# Shaping a minibinder for calpain small subunit 1

Target, calpain small subunit 1: MGAAWPSEAAAQYNPEPPPPRTHYSNIEANESEEVRQFRRLFAQLAGEDMEVSATELMNILNKVVTRHPDLKTDGFGIDTCRSMVAVMDSDTTGKLGFEEFKYLWNNIKKWQAIYKRFDIDCSGTIGSSELPGAFEAAGVAGGNVMGLGVGLSSSGFHLNEHLYNMIIRRYSDEEGNMDFDNFISCLVRLDAMFRAFKSLDKDGTGQIQVNIQEWLQLTMYS

Starting design, a minibinder of 65 residues: DEKEFKALKKELLRALKRAKKRGASISEVEKIFEAFLKRISNKKDRKAVREAYFVFILDNYSDFF

Computed backbone of the complex, before any changes:
């Protein structure tokens, strides 16, 4: 159990990568005492609105991540954390509640373990030749039901070579090496975008219809 | 007093790490944290100590999530 590495049509399209809203009451009924204590601590830290800002998220994550020197990273930047908040912010408050934070943290822990596994030369980064395997493993941990495909295959999608190269160019340095914060940033955004697409693709056709305002809301708040 | 606060925060983190090594439960470390929090009246410093404790819990006790 994993972890590691949370128009009117446009308004109705808000990605909800965290669990469904009805889970909120069910979660409290089923959660362990440890999670209950952690939720209360989160609430005390977050203050009256019970949410943390992108800046607070950045400070928390960086204080944890920098205690792991085997991960090459200068830490998460504020723009990265704003993107993480945007893709996880199901109610558009501009901040993260506990359930979104818990989902994000579990994924970071899960993807951190994958990152360490695929950093074969222990350089602290993942080279371009190692990334396809790492993405495949991340998809298995992120809800892939089985098979040789990456976890994105649970959505019926495999990265073609063109898209893969665009992702590498966006998230890797000029030599094709991806450090930890960029690896996590990439996966958080990719996971959130696929979850948003799946929520709009109710018939499972692999195609969605959006107008330009809906498209801009989806892409600009990410 | 910034120097004093830094010393208090360091003392707290050391006590928490020692408790973790002993196999302390999250309830036990919470008691340690609350005892240290009572020693701090400054609102800003209390918030900083809560943040440090939250980071400690994430790093050491989040496997139960």

The site is a mostly helical surface of the target. Its hydrophobic residues include Phe38, Leu41, Phe42, Leu45, Ile60, Val64, Phe101 and Trp105, and its polar ones include Glu34, Gln37, Gln44, Lys63 and Lys109. The binder meets it mainly through helix 3, with some contacts from helix 2.

All structures and binding effects here come from computation, not experiment. Each variant makes replacements in the template, the best binder so far, and is compared with it. The starting design is the first template.

## 1. I26E and D63E

Problem: Binder Ile26 packs on target Glu34 and Gln37, and binder Asp63 forms a salt bridge with target Lys109. Could I26E and D63E cost the binder some of its grip?

Solution: Yes, the predicted grip loosens. No reliable pose emerges. A new negative charge near target Glu34 may be repelled, though the longer acid at 63 could also contribute.

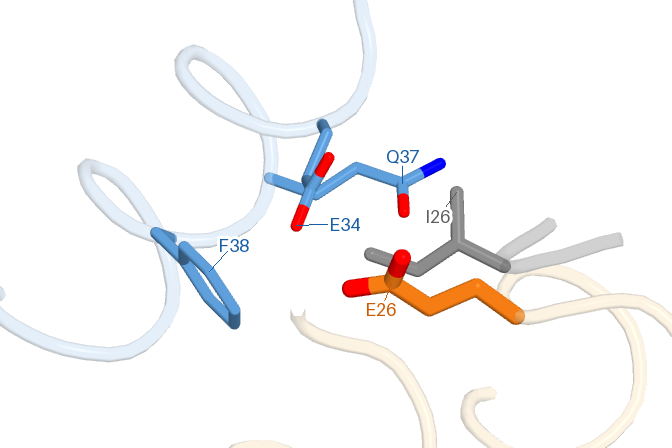
I26E near target Glu34, Gln37 and Phe38, with the old side chain gray, the new one orange and target residues blue. In every panel, a dashed line is a polar contact in that particular model; the description keeps to bonds found in a majority of the models.

## 2. I57L and L58Y

Problem: Binder Ile57 rests on target Phe38, and binder Leu58 on target Phe38, Val64, Phe101 and Trp105. How would I57L and L58Y change engagement with the target?

Solution: They weaken predicted engagement. Leu57 only grazes target Leu41. Tyr58 keeps Val64 and Trp105 but trades both phenylalanines for target Ile108, Lys109 and Gln112, and binder Ser62 loses its hydrogen bond to Trp105. Tyrosine probably fits leucine's hydrophobic pocket poorly.

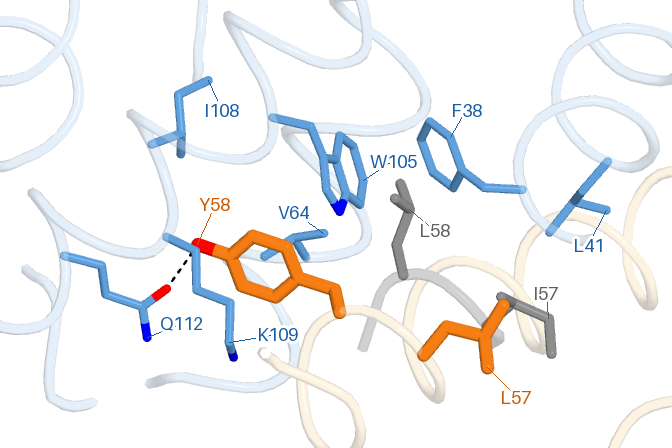
L58Y and I57L with target Phe38, Leu41, Val64, Trp105 and Gln112.

## 3. E51W and L58M

Problem: Binder Glu51 touches target Leu45 and pairs with target Lys63, while binder Leu58 sits between target Phe38 and Trp105. Can the E51W, L58M variant out-bind the template?

Solution: No, it is predicted to fall short, and its placement is uncertain. Tryptophan cannot form the salt bridge, and flexible methionine may fill the pocket less snugly than branched leucine.

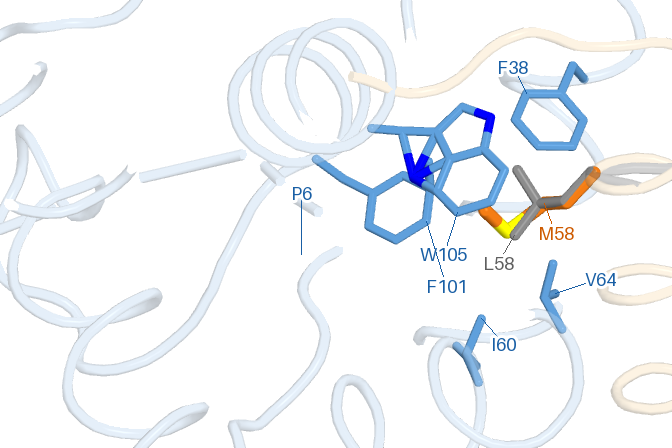
L58M, laid onto the template's pose, with target Phe38, Val64, Phe101 and Trp105.

## 4. F33D and F54L

Problem: Binder Phe33 has no steady target contact, whereas binder Phe54 nestles among target Phe38, Leu41, Phe42, Leu45, Ile60 and Phe101. Could F33D and F54L loosen the grip?

Solution: Yes, the predicted grip loosens greatly, with no dependable pose. Leucine likely underfills the ring's pocket, and a charge at 33 may also disturb the binder's own packing.

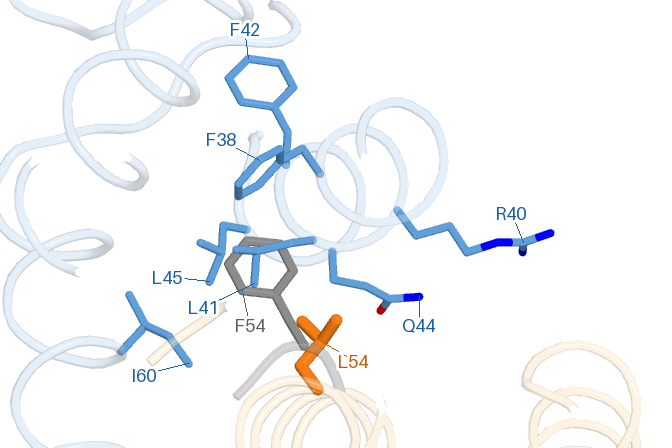
F54L among target Phe38, Leu41, Phe42, Leu45 and Ile60.

## 5. F64N and F65E

Problem: Binder Phe64 lies against target Glu34, and binder Phe65 against target Val35, Phe38 and Trp105. How would F64N and F65E change engagement?

Solution: Computed engagement weakens, and the binder finds no clear position. Two polar side chains probably make poor cover for this largely nonpolar end of the site.

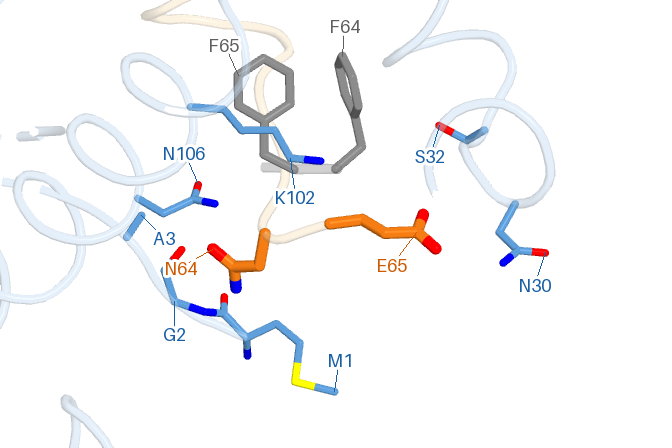
F65E and F64N, laid onto the template's pose, with target Ser32, Lys102 and Asn106.

## 6. F54W and S62G

Problem: Binder Phe54 occupies the pocket around target Phe42, and binder Ser62 hydrogen-bonds to target Trp105. Can the F54W, S62G variant out-bind the template?

Solution: No, it falls short in the prediction, which gives no trustworthy pose. Tryptophan may be too bulky for the pocket, but its effect cannot be separated from glycine's.

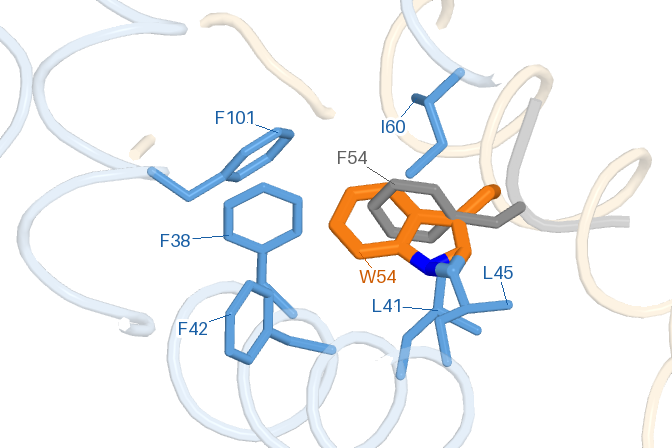
F54W with target Phe38, Leu41, Phe42, Leu45, Ile60 and Phe101.

## 7. S27I and L58F

Problem: Binder Ser27 hydrogen-bonds to target Gln37, and binder Leu58 contacts target Phe38, Val64, Phe101 and Trp105. Could S27I and L58F cost some grip?

Solution: Yes, the modelled grip is far looser, and the pose is unresolved. Isoleucine lacks serine's hydroxyl, and a ring at 58, as with tyrosine, may be the wrong shape.

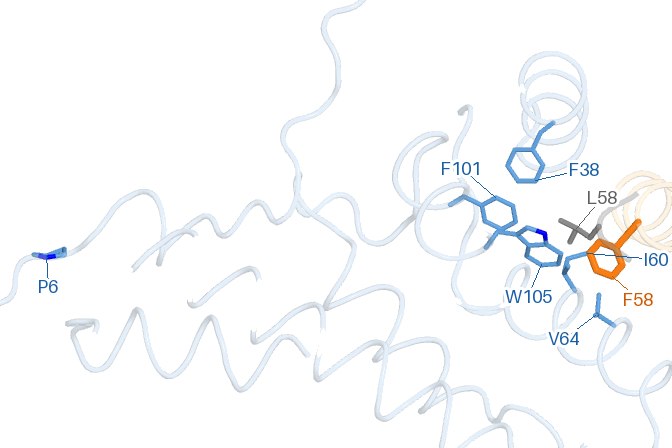
L58F beside target Phe38, Val64, Phe101 and Trp105.

## 8. V55Q and S62W

Problem: Binder Val55 packs on target Ile60, Lys63 and Val64, while binder Ser62 bonds to target Trp105. How would V55Q and S62W change engagement?

Solution: They weaken predicted engagement, leaving the binding arrangement in doubt. Glutamine brings a polar group to a nonpolar contact, and tryptophan may crowd target Trp105.

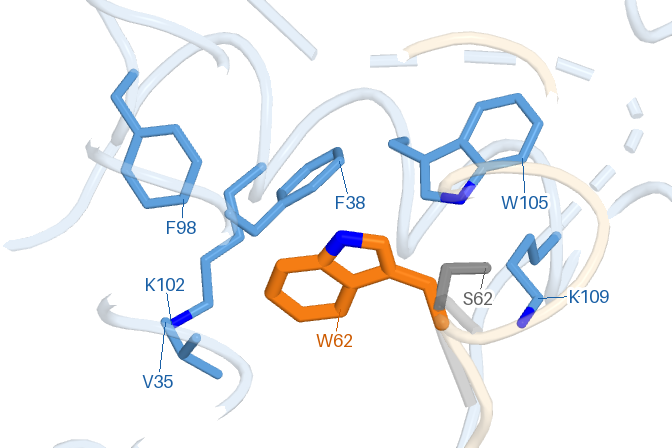
S62W, laid onto the template's pose, near target Phe38, Trp105 and Lys109.

## 9. E51K and L58A

Problem: Binder Glu51 pairs with target Lys63, and binder Leu58 fills the space from target Val64 to Trp105. Can the E51K, L58A variant out-bind the template?

Solution: No, it is expected to fall short. Lys51 merely brushes Lys63 and its neighbours, and Ala58 hardly reaches Val64. Binder Phe54 also slips off target Phe38 and gains Trp105. A reversed charge and an underfilled pocket are both plausible causes.

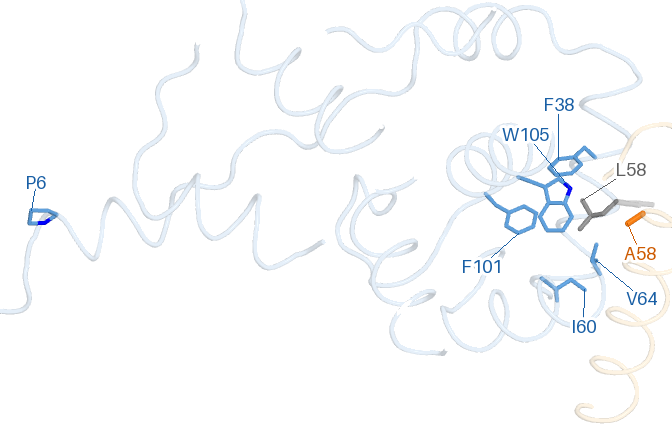
L58A with target Phe38, Val64, Phe101 and Trp105.

## 10. I26R and I57V

Problem: Binder Ile26 contacts target Glu34 and Gln37, and binder Ile57 contacts target Phe38. Could I26R and I57V cost some grip?

Solution: No, the predicted grip stays about as before, and the template is kept. Arg26 only skims Glu34, Gln37 and Phe38, while Val57 still packs on Phe38. This suggests that close packing at 26 is dispensable and that 57 tolerates a somewhat smaller hydrophobic residue.

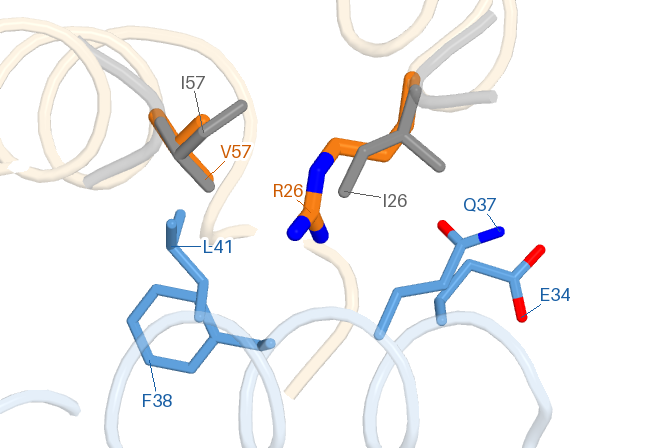
I26R and I57V near target Glu34, Gln37, Phe38 and Leu41.

## 11. I57L and F64L

Problem: Binder Ile57 leans on target Phe38, and binder Phe64 on target Glu34. How would I57L and F64L change engagement?

Solution: They greatly strengthen predicted engagement, and both enter the template. Each leucine keeps its predecessor's partner. Binder Glu30, Arg50 and Phe65 gain packing on target Gln37, Leu41 and Phe98, respectively. Leucine favors helices and may help seat helix 3, though neither replacement can claim the credit alone. The earlier setback with I57L may therefore reflect its companion, L58Y.

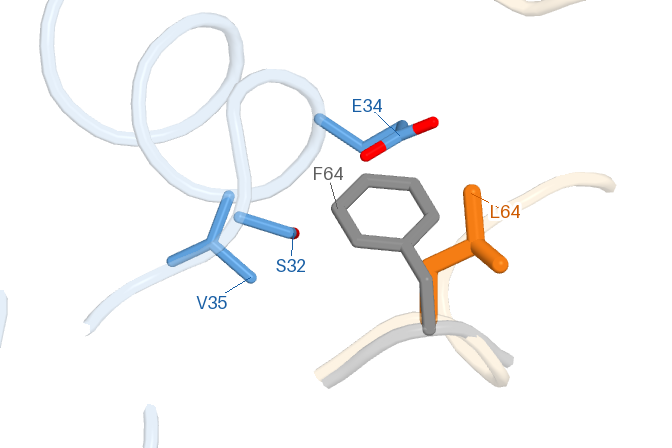
F64L beside target Ser32, Glu34 and Val35.

## 12. V55M and L57A

Problem: In the new template, binder Val55 packs on target Lys63 and Val64, and binder Leu57 on target Phe38. Can the V55M, L57A variant out-bind it?

Solution: No, it is predicted to fall far short. Ala57 still meets Phe38. Met55 touches target Ile60 and Lys63 and makes a backbone hydrogen bond to target Arg67, but binder positions 55, 58 and 59 all lose Val64. The longer side chain may push the helix away, while alanine offers less surface.

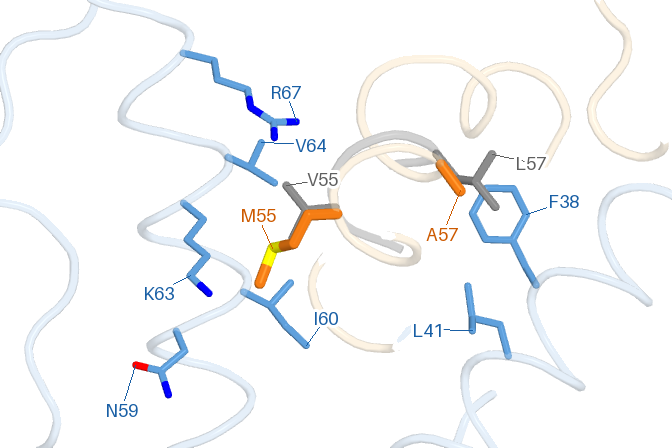
V55M and L57A with target Phe38, Ile60, Lys63, Val64 and Arg67.

## 13. S27H and E51W

Problem: Binder Ser27 now only grazes target Gln37, while binder Glu51 keeps its salt bridge with target Lys63. Could S27H and E51W loosen the grip?

Solution: Yes, the computed grip loosens. His27 lightly touches target Glu33 and Glu34, and Trp51 packs on target Leu45, Glu56 and Ile60. Binder Val55, Leu58 and Asp59 lose target Val64. The added packing apparently does not repay the lost salt bridge and contacts.

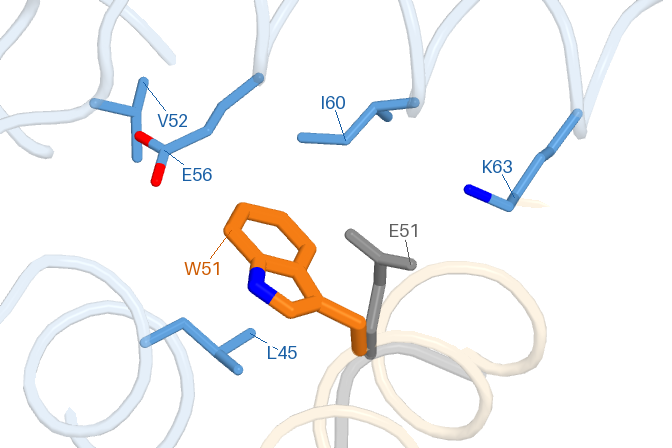
E51W among target Leu45, Glu56, Ile60 and Lys63.

## 14. F54H and S62V

Problem: Binder Phe54 sits in the pocket around target Phe42, and binder Ser62 packs on and hydrogen-bonds to target Trp105 and Lys109. How would F54H and S62V change engagement?

Solution: They sharply weaken predicted engagement, and the binder adopts a different pose. His54 touches target Leu45 and bonds to the backbone of target Gln44, while Val62 lands on target Leu41 and Trp105. Histidine is probably too polar for the pocket, and valine may fit poorly too.

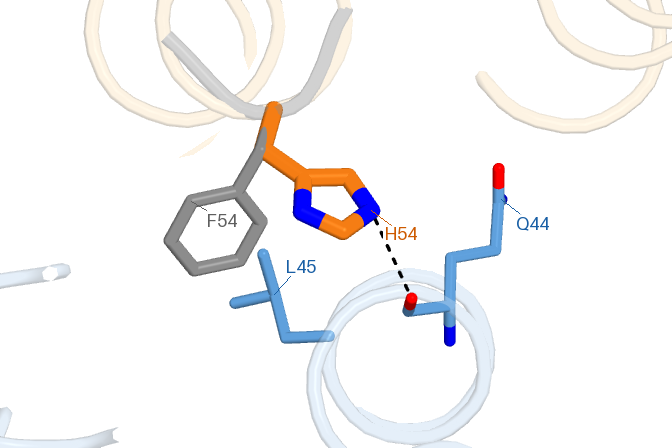
F54H with target Gln44 and Leu45, the old binder laid onto the new pose.

## 15. E30G and S62N

Problem: Binder Glu30 packs on and hydrogen-bonds to target Gln37, and binder Ser62 engages target Trp105 and Lys109. Can the E30G, S62N variant out-bind the template?

Solution: No, it falls short in the model. Gly30 makes no lasting contact, and binder Ile26 also loses Gln37. Asn62 keeps Lys109 but loses Trp105. Both sets of lost contacts may matter, and glycine could unsettle the middle of helix 2.

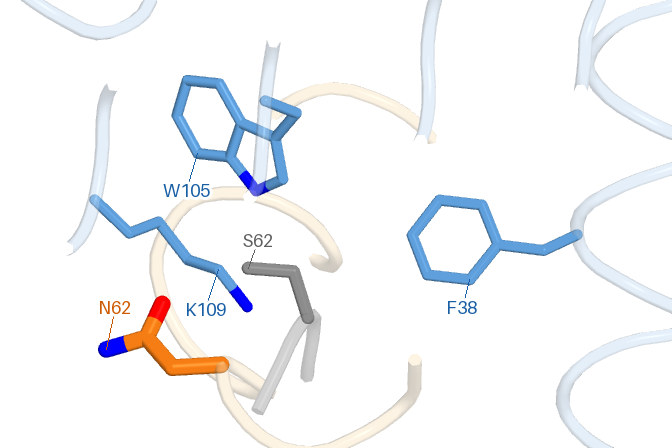
S62N near target Phe38, Trp105 and Lys109.

## 16. R50T and F65L

Problem: Binder Arg50 packs on target Leu41 and Gln44, hydrogen-bonding to the latter. Binder Phe65 touches target Phe38, Phe98, Lys102, Trp105 and Asn106. Could R50T and F65L cost some grip?

Solution: No, the predicted grip tightens, and both join the template. Thr50 packs on target Gln44 and Leu45, and binder Lys47 and Glu51 gain contact with Leu45. Leu65 trades Trp105 and Asn106 for target Val35. A shorter residue at 50 may let the helix settle closer, while leucine, unlike glutamate, keeps 65 hydrophobic.

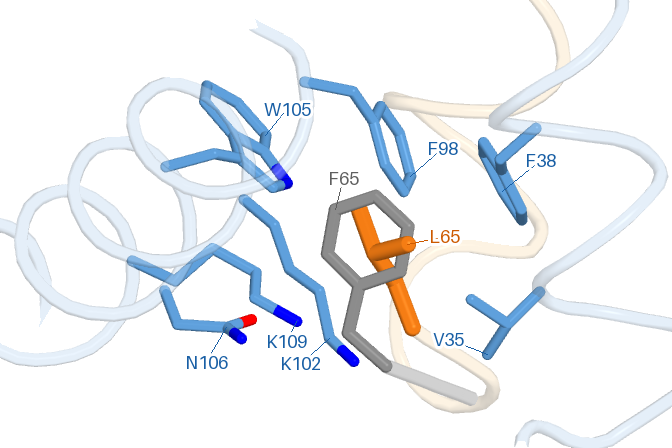
F65L with target Val35, Phe38, Phe98, Lys102 and Trp105.

## 17. F54L and V55R

Problem: Binder Phe54 still fills the pocket around target Phe42, and binder Val55 rests on target Lys63 and Val64. How would F54L and V55R change engagement?

Solution: Modelled engagement becomes far weaker, and the pose shifts. Leu54 moves to target Ala43 and Met50, and Arg55 finds no steady partner. Binder Lys47 and Glu51 lose target Leu45. Leucine again seems a poor substitute for the ring, and arginine may be repelled by Lys63.

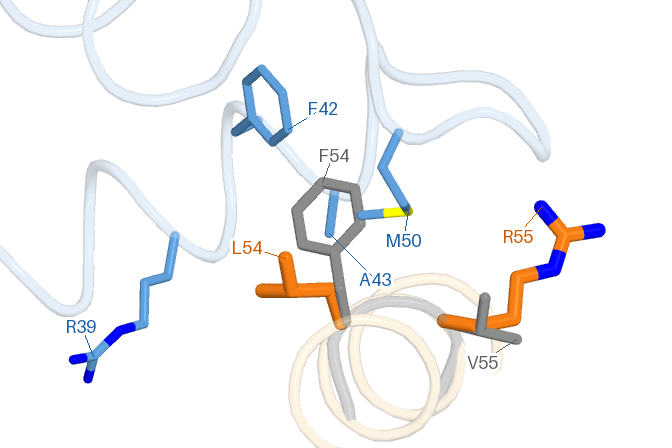
F54L and V55R with target Phe42, Ala43 and Met50, the old binder laid onto the new pose.

## 18. I26S and S62G

Problem: Binder Ile26 packs on target Glu34 and Gln37, and binder Ser62 contacts target Trp105 and Lys109. Can the I26S, S62G variant out-bind the template?

Solution: Yes, it is predicted to, and both replacements are kept. Ser26 makes a backbone hydrogen bond to Gln37, and Gly62 makes backbone bonds to Trp105 and Lys109. Binder Tyr53 and Leu57 gain Gln37, and binder Asp63 pairs with Lys109, although binder Glu51 and Asp59 lose some packing. Smaller residues may allow a closer approach. The earlier setback with S62G thus more likely reflects F54W.

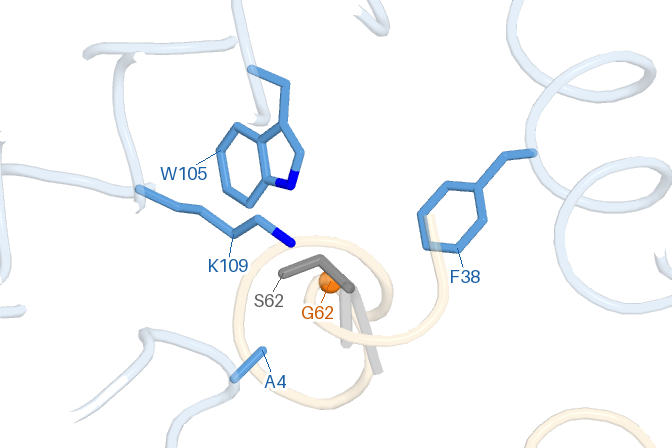
S62G beside target Phe38, Trp105 and Lys109.

## The resulting design

The best design carries I26S, R50T, I57L, S62G, F64L and F65L. It is predicted to bind far better than the starting design, with a confidently modelled interface.

Final sequence: DEKEFKALKKELLRALKRAKKRGASSSEVEKIFEAFLKRISNKKDRKAVTEAYFVFLLDNYGDLL

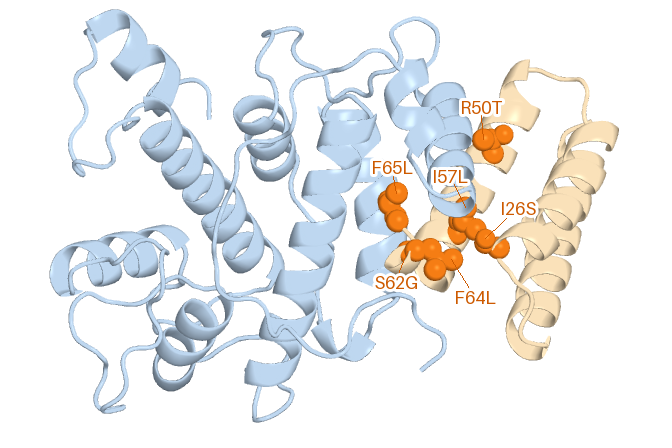
The whole final complex, with the target pale blue, the binder pale orange and side chains that differ from the start as orange spheres.

## What this target wants

Replacements come in pairs, so preferences at single positions are inferences. The predictions favor a hydrophobic face on helix 3, centred on binder Phe54 among target Phe38, Leu41, Phe42, Leu45, Ile60 and Phe101, and binder Leu58 against target Phe38, Val64, Phe101 and Trp105. Every variant altering either, or the compact binder Val55, fares worse.

Around that core, the predictions favor leucines at binder positions 57, 64 and 65, and small residues at 26, 50 and 62, with glycine at 62 bonding through its backbone. Acidic binder residues suit the basic rim: Glu30, Glu51, Asp59 and Asp63 pair with target Arg40, Lys63, Arg67 and Lys109, respectively.

The predictions argue against resizing binder residues 54 or 58, lengthening 55, removing the acid at 51, adding bulk at 62, or making 64 and 65 polar together.